Mutating a nanobody against a phage integrase family protein

The binder covers a surface of a phage integrase family protein from Haloquadratum walsbyi that is made of two helical stretches, nearby loops and part of a strand. Acidic side chains lie there alongside aromatic and small nonpolar ones. The binder is a 125-residue nanobody, numbered sequentially like the target and not by an antibody scheme. All structures and binding outcomes here are computed by a model, not measured.

Target sequence: MNLQEHEIKDGFKLWLSEQEVTSLLDQAIHPKARIAFGLAARSGLRSHEITEVYPENIVDTDAGSMIRVEHGKGDKFRETPIPPELKTTIETAVEFREQGVNEPVILNTKGNSCSTRTLRNWLTETREKLADRGQDKYWNEMRLICMT

Starting design: QVQLVESGGGLVQTGGSLRLSCAASGRSISDLNMGWFRQAPGKEREFVSSIFKVTGRTFYANSVKGRFTISRDNAKNTVYLQMNSLKAEDTAVYYCAAARGYIRDVPLEGQYDYWGQGTQVTVSS

Modelled complex:
């Protein structure tokens, strides 16, 4: 994998191939991180958006399953597709957890609201894990802009 | 569109048991968060029980916890409410309800997308 070949488009850095995304998800430090990374890499959510997704924002439409992402306060929003396996993973997690469906999809390890700094820390820890296993310095230099 | 048809209501003595069924059509109940509500004469419709679409985790109003059991059979596309130790205050029209998504806060009738016509349950002494 090679960061120099990646493109930046609409504030979203395209630095990962399908195999690189799969490696990131497979090596996520815990299930909450895996879900957050999937929302970023597969559904295109930015870090502040990831921290504010609720189970009610996952909607079925005639065009398929979507995540409804709100643009600030009010009635404005955008919808982005969610892959079926990520949807099922999220739905299973929120249905089983003690906090239920009234809290955001992503909670920190203490069960409270997650900050964007926490997401970045999870990404850093996962990248360090990947760098140690793969000996690829590009993992250590990689940035996931949609989580910044 | 989703249609819900309740059945199994009737007259039963205090302490008795009754099993309600809700047959769904138009959509698999594996894609629906299903629930039961009831409405006694002169009262507002109130939550009774619900079951999550993916895991089947169940929830109950305090007034029925320990006496009622919600369950489902995805192959028959049907949800059930087993009602035991029935009391006079359980007398009501029981409604099956379904939501396509997850409902934040306490489940209220306005948050459900689909409703059955209801089935009467009457508990006599």
């Amino acid at each position: 994998m090679n960061l120099q070949e990646h493109e930046i488009k609409d504030g979203f850095k395209l630095w990962l191939s399908e195999q690189e995304v799969t490696s990131l998800l497979d090596q996520a430090i815990h299930p909450k991180a895996r879900i957050a990374f999937g929302l970023a890499a597969r559904s295109g959510l930015r870090s502040h958006e990831i921290t504010e997704v609720y189970p009610e924002n996952i909607v079925d439409t005639d065009a398929g399953s979507m995540i409804r992402v709100e643009h600030g306060k009010g009635d404005k929003f955008r919808e982005t597709p969610i892959p079926p396996e990520l949807k099922t993973t999220i739905e299973t997690a929120v249905e089983f957890r003690e906090q239920g469906v009234n809290e955001p999809v992503i909670l920190n390890t203490k069960g409270n609201s997650c900050s964007t700094r926490t997401l970045r820390n999870w990404l850093t820890e996962t990248r360090e894990k990947l760098a140690d296993r793969g000996q690829d310095k590009y993992w250590n230099e990689m940035r996931l802009i949609c989580m910044t | 569109q989703v249609q819900l048809v309740e059945s199994g209501g009737g007259l039963v003595q205090t302490g008795g048991s009754l099993r309600l069924s809700c047959a769904a059509s138009g959509r698999s109940i594996s894609d629906l968060n299903m629930g039961w509500f009831r409405q006694a004469p002169g009262k507002e419709r109130e939550f009774v029980s619900s079951i999550f679409k993916v895991t089947g985790r169940t929830f109950y109003a305090n007034s029925v916890k320990g006496r009622f059991t919600i369950s489902r059979d995805n192959a028959k596309n049907t949800v059930y409410l087993q009602m035991n130790s029935l009391k006079a205050e359980d007398t009501a029209v029981y409604y099956c309800a379904a939501a396509r998504g997850y409902i934040r806060d306490v489940p209220l009738e306005g948050q459900y997308d689909y409703w059955g016509q209801g089935t009467q349950v009457t508990v006599s002494s």

The starting design uses all three of its binding loops. In CDR1, Arg27 forms a salt bridge with target Asp60. In CDR2, Phe52 through Thr55 and Arg57 meet the target helix around Glu91 and Glu95. In CDR3, Tyr102 reaches the same helix, while Arg104 and Asp105 lie near target Asn102. Each trial mutates the best design so far and is compared with it.

Trial 1. The binder receives arginine in place of Lys53, which forms a salt bridge with target Glu91 and sits near the positive charge of target Lys87. The mutation is predicted to impair binding severely. The model can no longer place the binder with confidence. Since the charge is preserved, the likely problem is shape, as arginine ends in a broad, flat group where lysine has a compact amine.

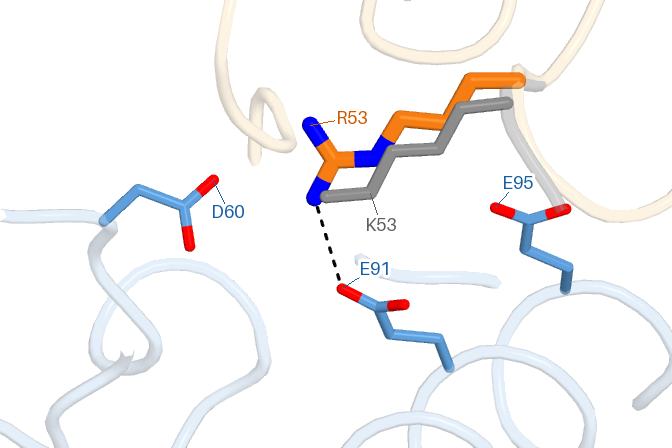
Arginine in place of Lys53 near target Asp60, Glu91 and Glu95, with the old side chain gray, the new one orange and target residues blue. In every panel, a dashed line is a polar contact in that particular model; the text goes by what most predictions agree on, which may be fewer bonds.

Trial 2. This variant has threonine in place of Tyr102, whose ring rests against target Pro55, Glu91, Glu95 and Val101, with a hydrogen bond to Glu95. It is expected to be a weaker binder. Threonine still touches Pro55 and hydrogen-bonds to the target backbone there and at Ile58, but loses the other partners. Contacts shift elsewhere too: binder Arg100 gains a salt bridge to target Asp62, while binder Val54, Thr55 and Arg104 each lose some packing. The short side chain probably cannot span the site as tyrosine does.

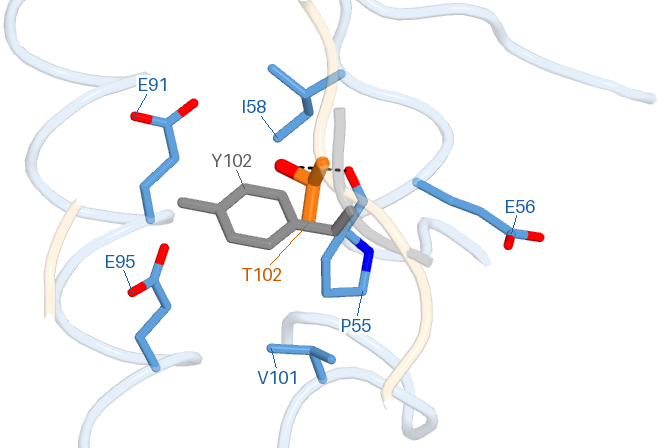
Threonine in place of Tyr102, with target Pro55, Glu56, Ile58, Glu91, Glu95 and Val101.

Trial 3. The mutations are isoleucine in place of Val54 and asparagine in place of Asp105. The valine nestles against target Glu91, Thr92 and Glu95, with a backbone hydrogen bond to Glu95, and the aspartate has a backbone hydrogen bond to target Asn102. Together they are predicted to be highly damaging. No reliable complex emerges. Isoleucine's extra carbon may crowd the helix, but this trial cannot separate the two mutations.

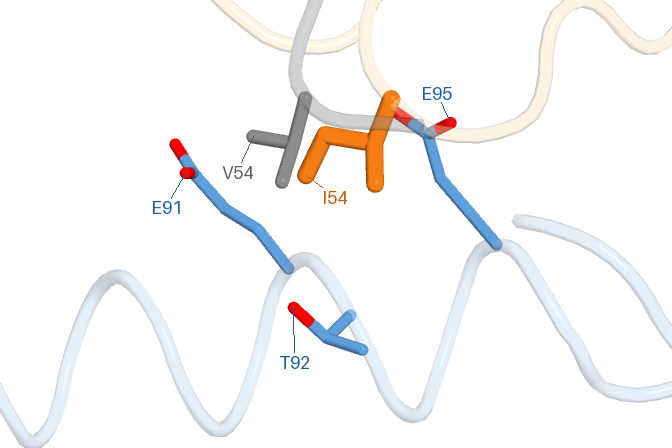
Isoleucine in place of Val54, with target Glu91, Thr92 and Glu95.

Trial 4. Next comes tyrosine in place of Lys53, the binder's salt-bridge partner for target Glu91. In the model this variant scores far below the best design so far, and its position on the target is uncertain. Tyrosine removes the charge and adds bulk, and the arginine result suggests that bulk alone could be enough to disturb this site.

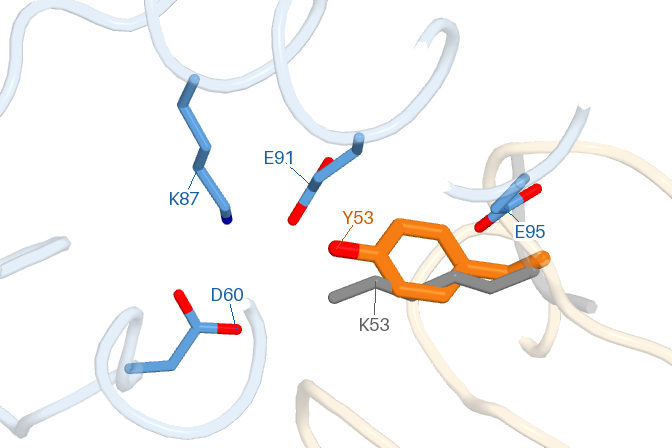
Tyrosine in place of Lys53, laid onto the earlier design's pose, with target Asp60, Lys87, Glu91 and Glu95.

Trial 5. The binder takes leucine in place of Ile103, which only grazes target Val101 and Asn102. The mutation is predicted to be tolerated, with essentially no change in binding, and is not kept. Leucine brushes the same residues. Exchanging one nonpolar isomer for another probably matters little at the rim of the interface.

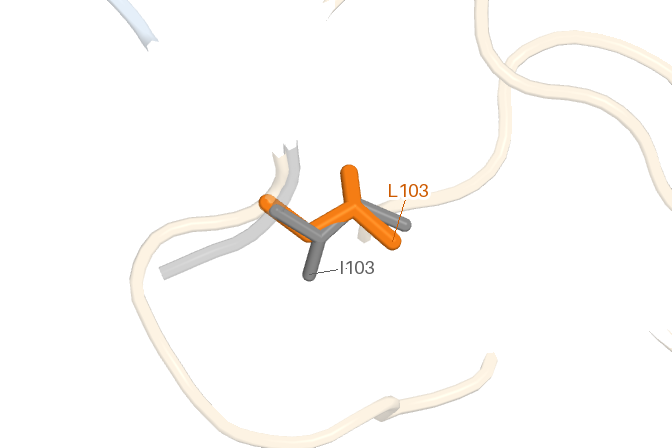
Leucine in place of Ile103, with no target residue close enough to be drawn.

Trial 6. Here the mutation is tyrosine in place of Val54, which fits against Glu91, Thr92 and Glu95 on the target helix. The variant is expected to be a much weaker binder. The model finds no convincing way to dock it. A large ring probably cannot fit where valine's short branches lie so close to the helix.

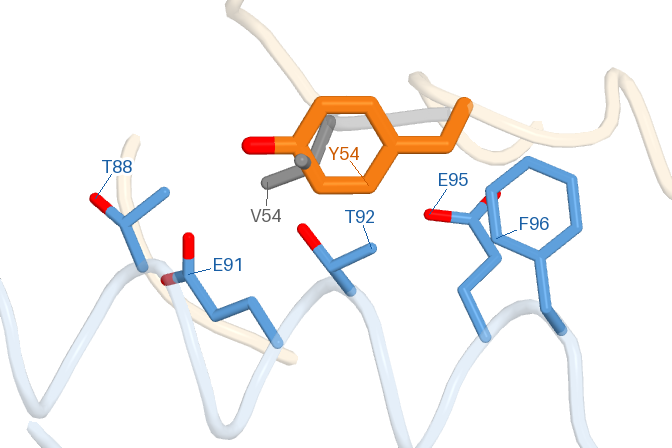
Tyrosine in place of Val54, with target Thr88, Glu91, Thr92, Glu95 and Phe96.

Trial 7. This trial combines asparagine in place of Asp105 with arginine in place of Gln111. The aspartate has its backbone hydrogen bond to target Asn102, and the glutamine makes no lasting contact with the target. The pair is predicted to improve binding, and both are carried forward. Asn105 keeps the backbone bond, Arg111 forms a salt bridge with target Glu56, and binder Arg57 gains a hydrogen bond to the backbone of target Phe96. Both mutations make the binder more positive, which plausibly suits this acidic surface, though neither can be credited alone. The result also makes isoleucine the likelier cause of the loss in trial 3.

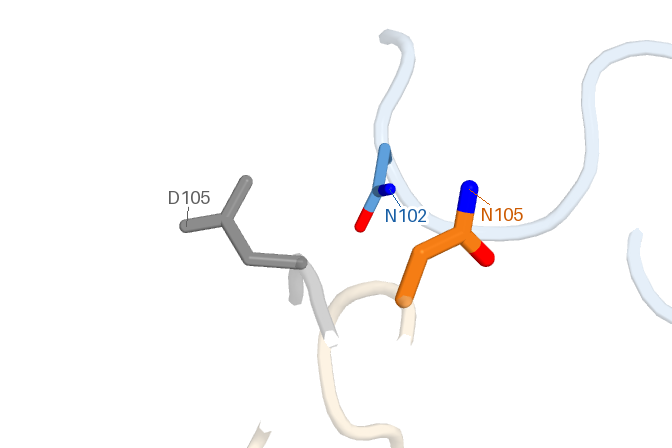
Asparagine in place of Asp105, with target Asn102.

Trial 8. CDR1 receives glutamate in place of Asp31, a residue with no consistent target partner. In the model the variant scores above the best design so far, so Glu31 is kept. The glutamate has no consistent partner either, and the contacts do not explain the gain.

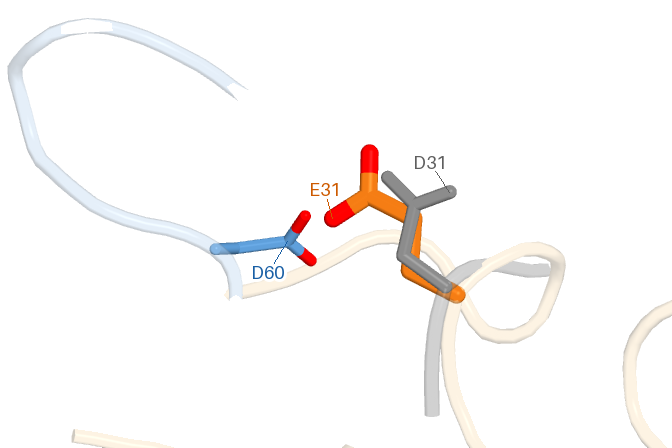
Glutamate in place of Asp31, with target Asp60.

Trial 9. The binder now has isoleucine in place of Tyr102. The tyrosine touches target Pro55, Glu91, Glu95 and Val101, hydrogen-bonds to Glu95, and in this design also makes a backbone-to-backbone hydrogen bond with Glu56. The mutation is predicted to be very damaging, and no dependable binding arrangement remains. Like threonine, isoleucine lacks the ring and its far-reaching hydroxyl, so a nonpolar side chain alone seems insufficient.

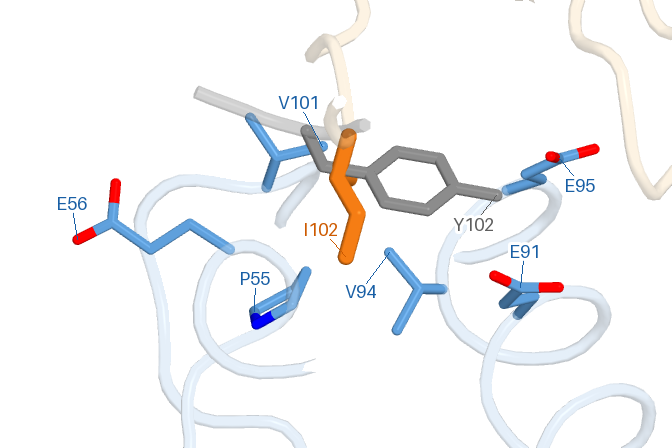
Isoleucine in place of Tyr102, laid onto the earlier design's pose, with target residues including Pro55, Glu91, Glu95 and Val101.

Trial 10. The mutation is arginine in place of Phe52, whose ring lies against target Glu95. A much weaker binder is expected. Arginine still touches Glu95 but forms no salt bridge with it. Meanwhile binder Thr55 loses contact with target Thr92, and binder Arg57 loses its hydrogen bond to the Glu95 backbone. The phenylalanine may help hold CDR2 in shape, a role that a flexible charged chain would fill poorly.

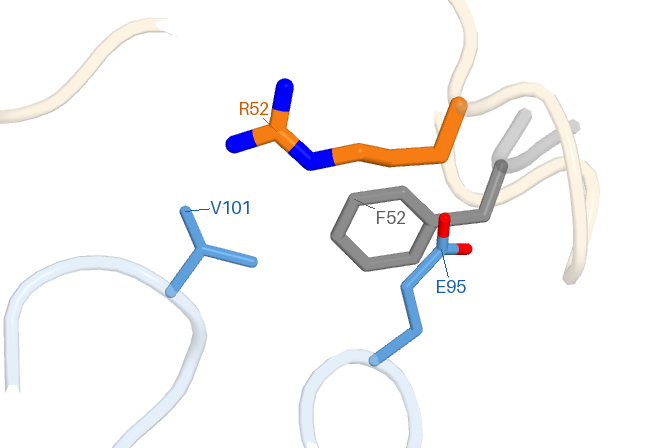
Arginine in place of Phe52, with target Glu95 and Val101.

Trial 11. This variant carries asparagine in place of Arg27 and tyrosine in place of Arg104. By now Arg27 only skims target Asp60, whereas Arg104 lies against target Tyr54, Glu56 and Asn102, holding Glu56 by a salt bridge and a backbone hydrogen bond. The combination is predicted to impair binding greatly. Asn27 has no regular partner, Tyr104 touches only Asn102, and binder Asn105 loses its backbone bond to that residue. Losing the hold on Glu56 is the likelier cause, although neither mutation is tested alone.

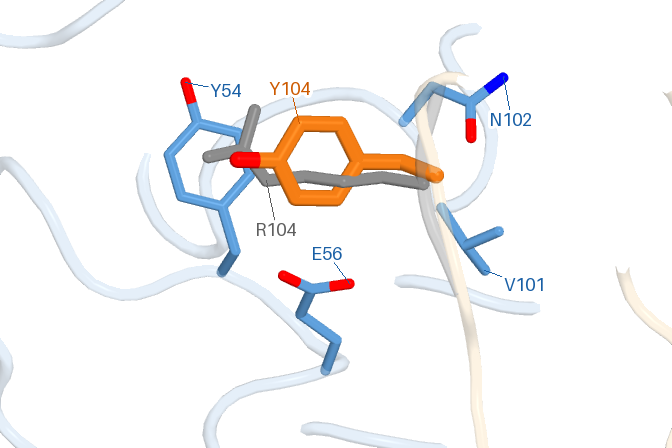
Tyrosine in place of Arg104, with target Tyr54, Glu56, Val101 and Asn102.

Trial 12. CDR2 takes tyrosine in place of Phe52 and glutamate in place of Thr55. The phenylalanine rests on target Glu95. The threonine touches target Thr92, Glu95 and Phe96, and hydrogen-bonds to Glu95 through both backbone and side chain. The modelled variant scores far below the best design so far and has no trustworthy placement. A longer, negative side chain beside Glu95 could cause crowding and repulsion, but the added hydroxyl at position 52 may also contribute.

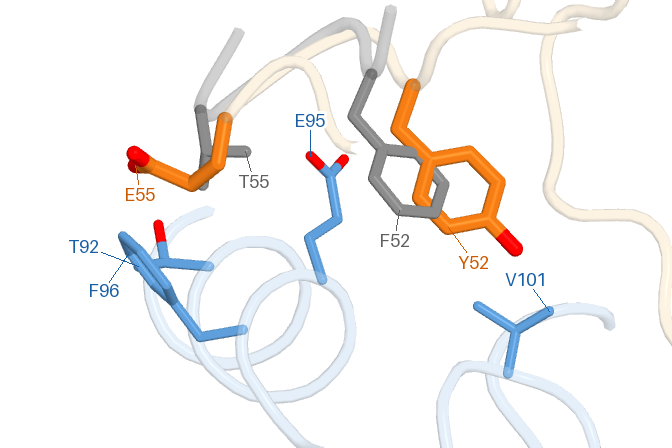
Glutamate in place of Thr55 and tyrosine in place of Phe52, with target Thr92, Glu95, Phe96 and Val101.

Trial 13. The binder receives histidine in place of Ile103, which at this stage lightly brushes target Glu56 and Val101. The mutation is predicted to be advantageous and is carried forward. Histidine makes only glancing contact with those residues and target Asn102. A more polar side chain may suit this edge better than isoleucine or leucine, but the contacts offer no clear explanation.

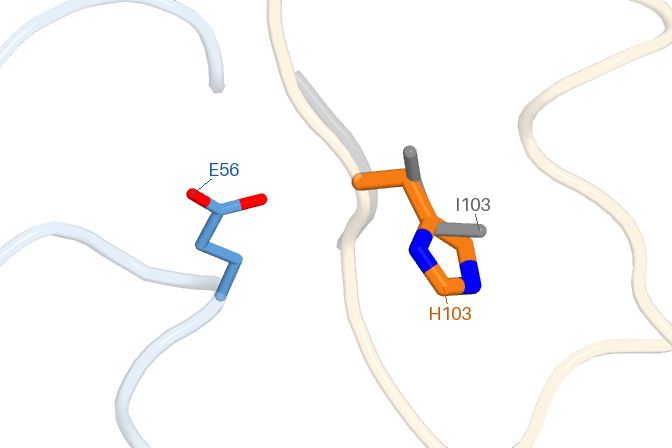
Histidine in place of Ile103, with target Glu56.

Trial 14. This trial puts histidine in place of Lys53, which still pairs with target Glu91 near target Lys87. The mutation is predicted to impair binding sharply, leaving the complex poorly defined. Histidine is shorter than lysine and mostly neutral. Taken with arginine and tyrosine, it suggests that the site needs positive charge on a slender, flexible chain.

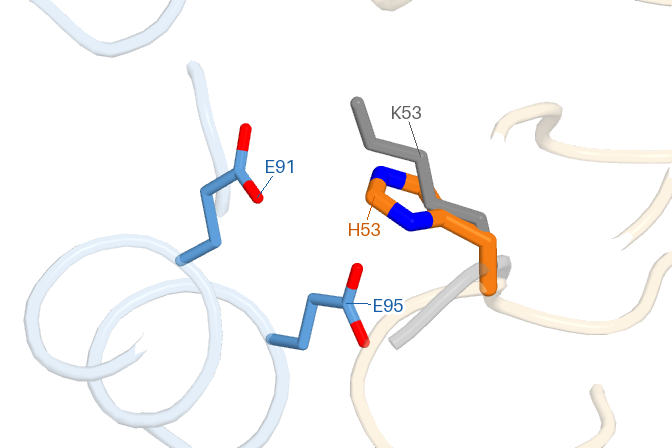
Histidine in place of Lys53, laid onto the earlier design's pose, with target Glu91 and Glu95.

Trial 15. The variant has arginine in place of Tyr102, which spans target Pro55, Glu91, Glu95 and Val101 and hydrogen-bonds to Glu95. It is expected to be a far weaker binder, and the model settles on no clear pose. Despite the glutamates nearby, length and positive charge apparently cannot replace a rigid ring with a well-placed hydroxyl.

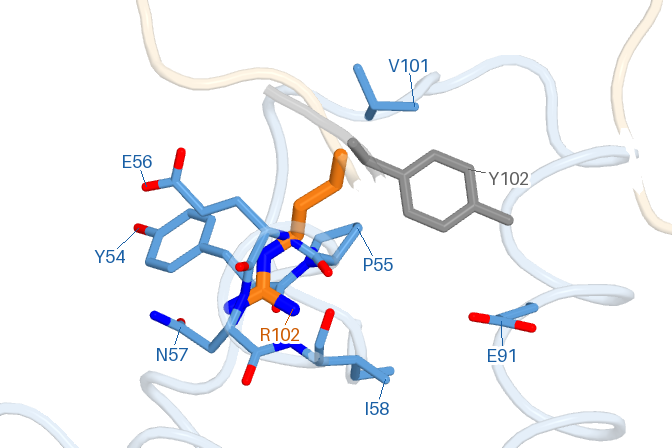
Arginine in place of Tyr102, laid onto the earlier design's pose, with target residues including Pro55, Glu56, Glu91 and Val101.

Trial 16. The mutation is tyrosine in place of Thr55, which tucks against target Thr92, Glu95 and Phe96 while hydrogen-bonding to Glu95. It is predicted to be severely damaging. The binder's placement becomes unreliable. Tyrosine also offers a hydroxyl, but much farther from the backbone, so this position probably needs a small side chain, which would fit the glutamate result too.

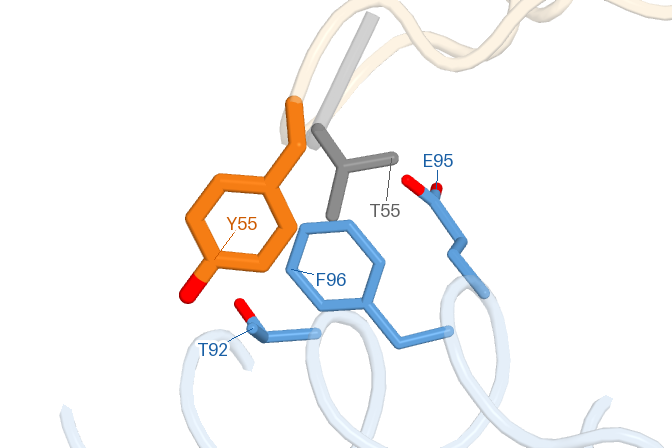
Tyrosine in place of Thr55, laid onto the earlier design's pose, with target Thr92, Glu95 and Phe96.

Trial 17. CDR3 takes methionine in place of Arg100, which in the best design so far hydrogen-bonds to the backbone of target Asp60. The variant scores far below that design in the model, with no credible docked structure. Methionine is long and flexible, but it lacks the guanidinium group that probably anchors this part of the loop.

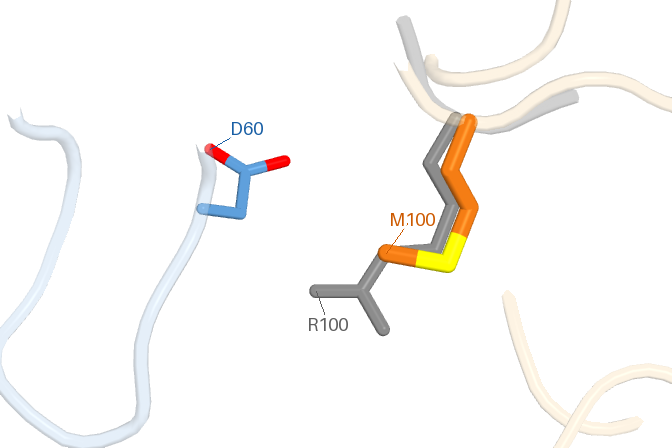
Methionine in place of Arg100, with target Asp60.

Trial 18. The binder receives lysine in place of Arg100 and histidine in place of Tyr102. The arginine bonds to the backbone of target Asp60, and the tyrosine covers target Pro55, Glu91, Glu95 and Val101, with its hydrogen bond to Glu95. The pair is predicted to impair binding heavily, and the model cannot position the binder with any certainty. Lysine keeps the charge and histidine keeps a ring, but both are shorter than the residues they replace. Either could be responsible.

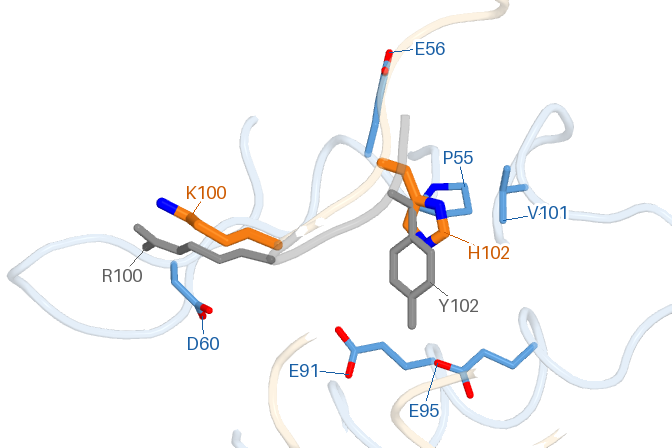
Histidine in place of Tyr102 and lysine in place of Arg100, with target Pro55, Glu56, Asp60, Glu91, Glu95 and Val101.

The best design overall comes from trial 13. It carries glutamate in place of Asp31, histidine in place of Ile103, asparagine in place of Asp105 and arginine in place of Gln111. It is expected to be a much stronger binder than the starting design, and its interface is modelled with confidence.

Final design: QVQLVESGGGLVQTGGSLRLSCAASGRSISELNMGWFRQAPGKEREFVSSIFKVTGRTFYANSVKGRFTISRDNAKNTVYLQMNSLKAEDTAVYYCAAARGYHRNVPLEGRYDYWGQGTQVTVSS

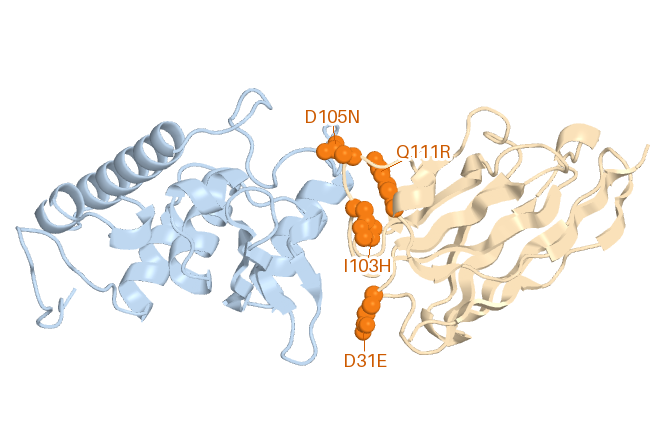
The whole final complex, with the target pale blue, the binder pale orange and the side chains that differ from the start shown as orange spheres.

The predictions favor a binder that fits closely around target Glu91 and Glu95. In CDR2, that means phenylalanine at 52, lysine at 53 to pair with Glu91, a small valine at 54 and threonine at 55 to hydrogen-bond with Glu95, with Arg57 holding the nearby target backbone. In CDR3, they favor tyrosine at 102 to reach from target Pro55 to Glu95, and arginine at 100 for the Asp60 backbone. Arginine at 104 for target Glu56 also appears valuable, though it is changed only as part of a pair.

The predicted gains come from the margins, where Glu31, His103 and the combination of Asn105 and Arg111 are preferred. The reasons are less certain there, and the Arg111 salt bridge is not among the final design's contacts. The predictions argue against adding bulk at binder positions 54 and 55, against replacing Lys53 or Tyr102, and against introducing arginine simply because a target glutamate is close by.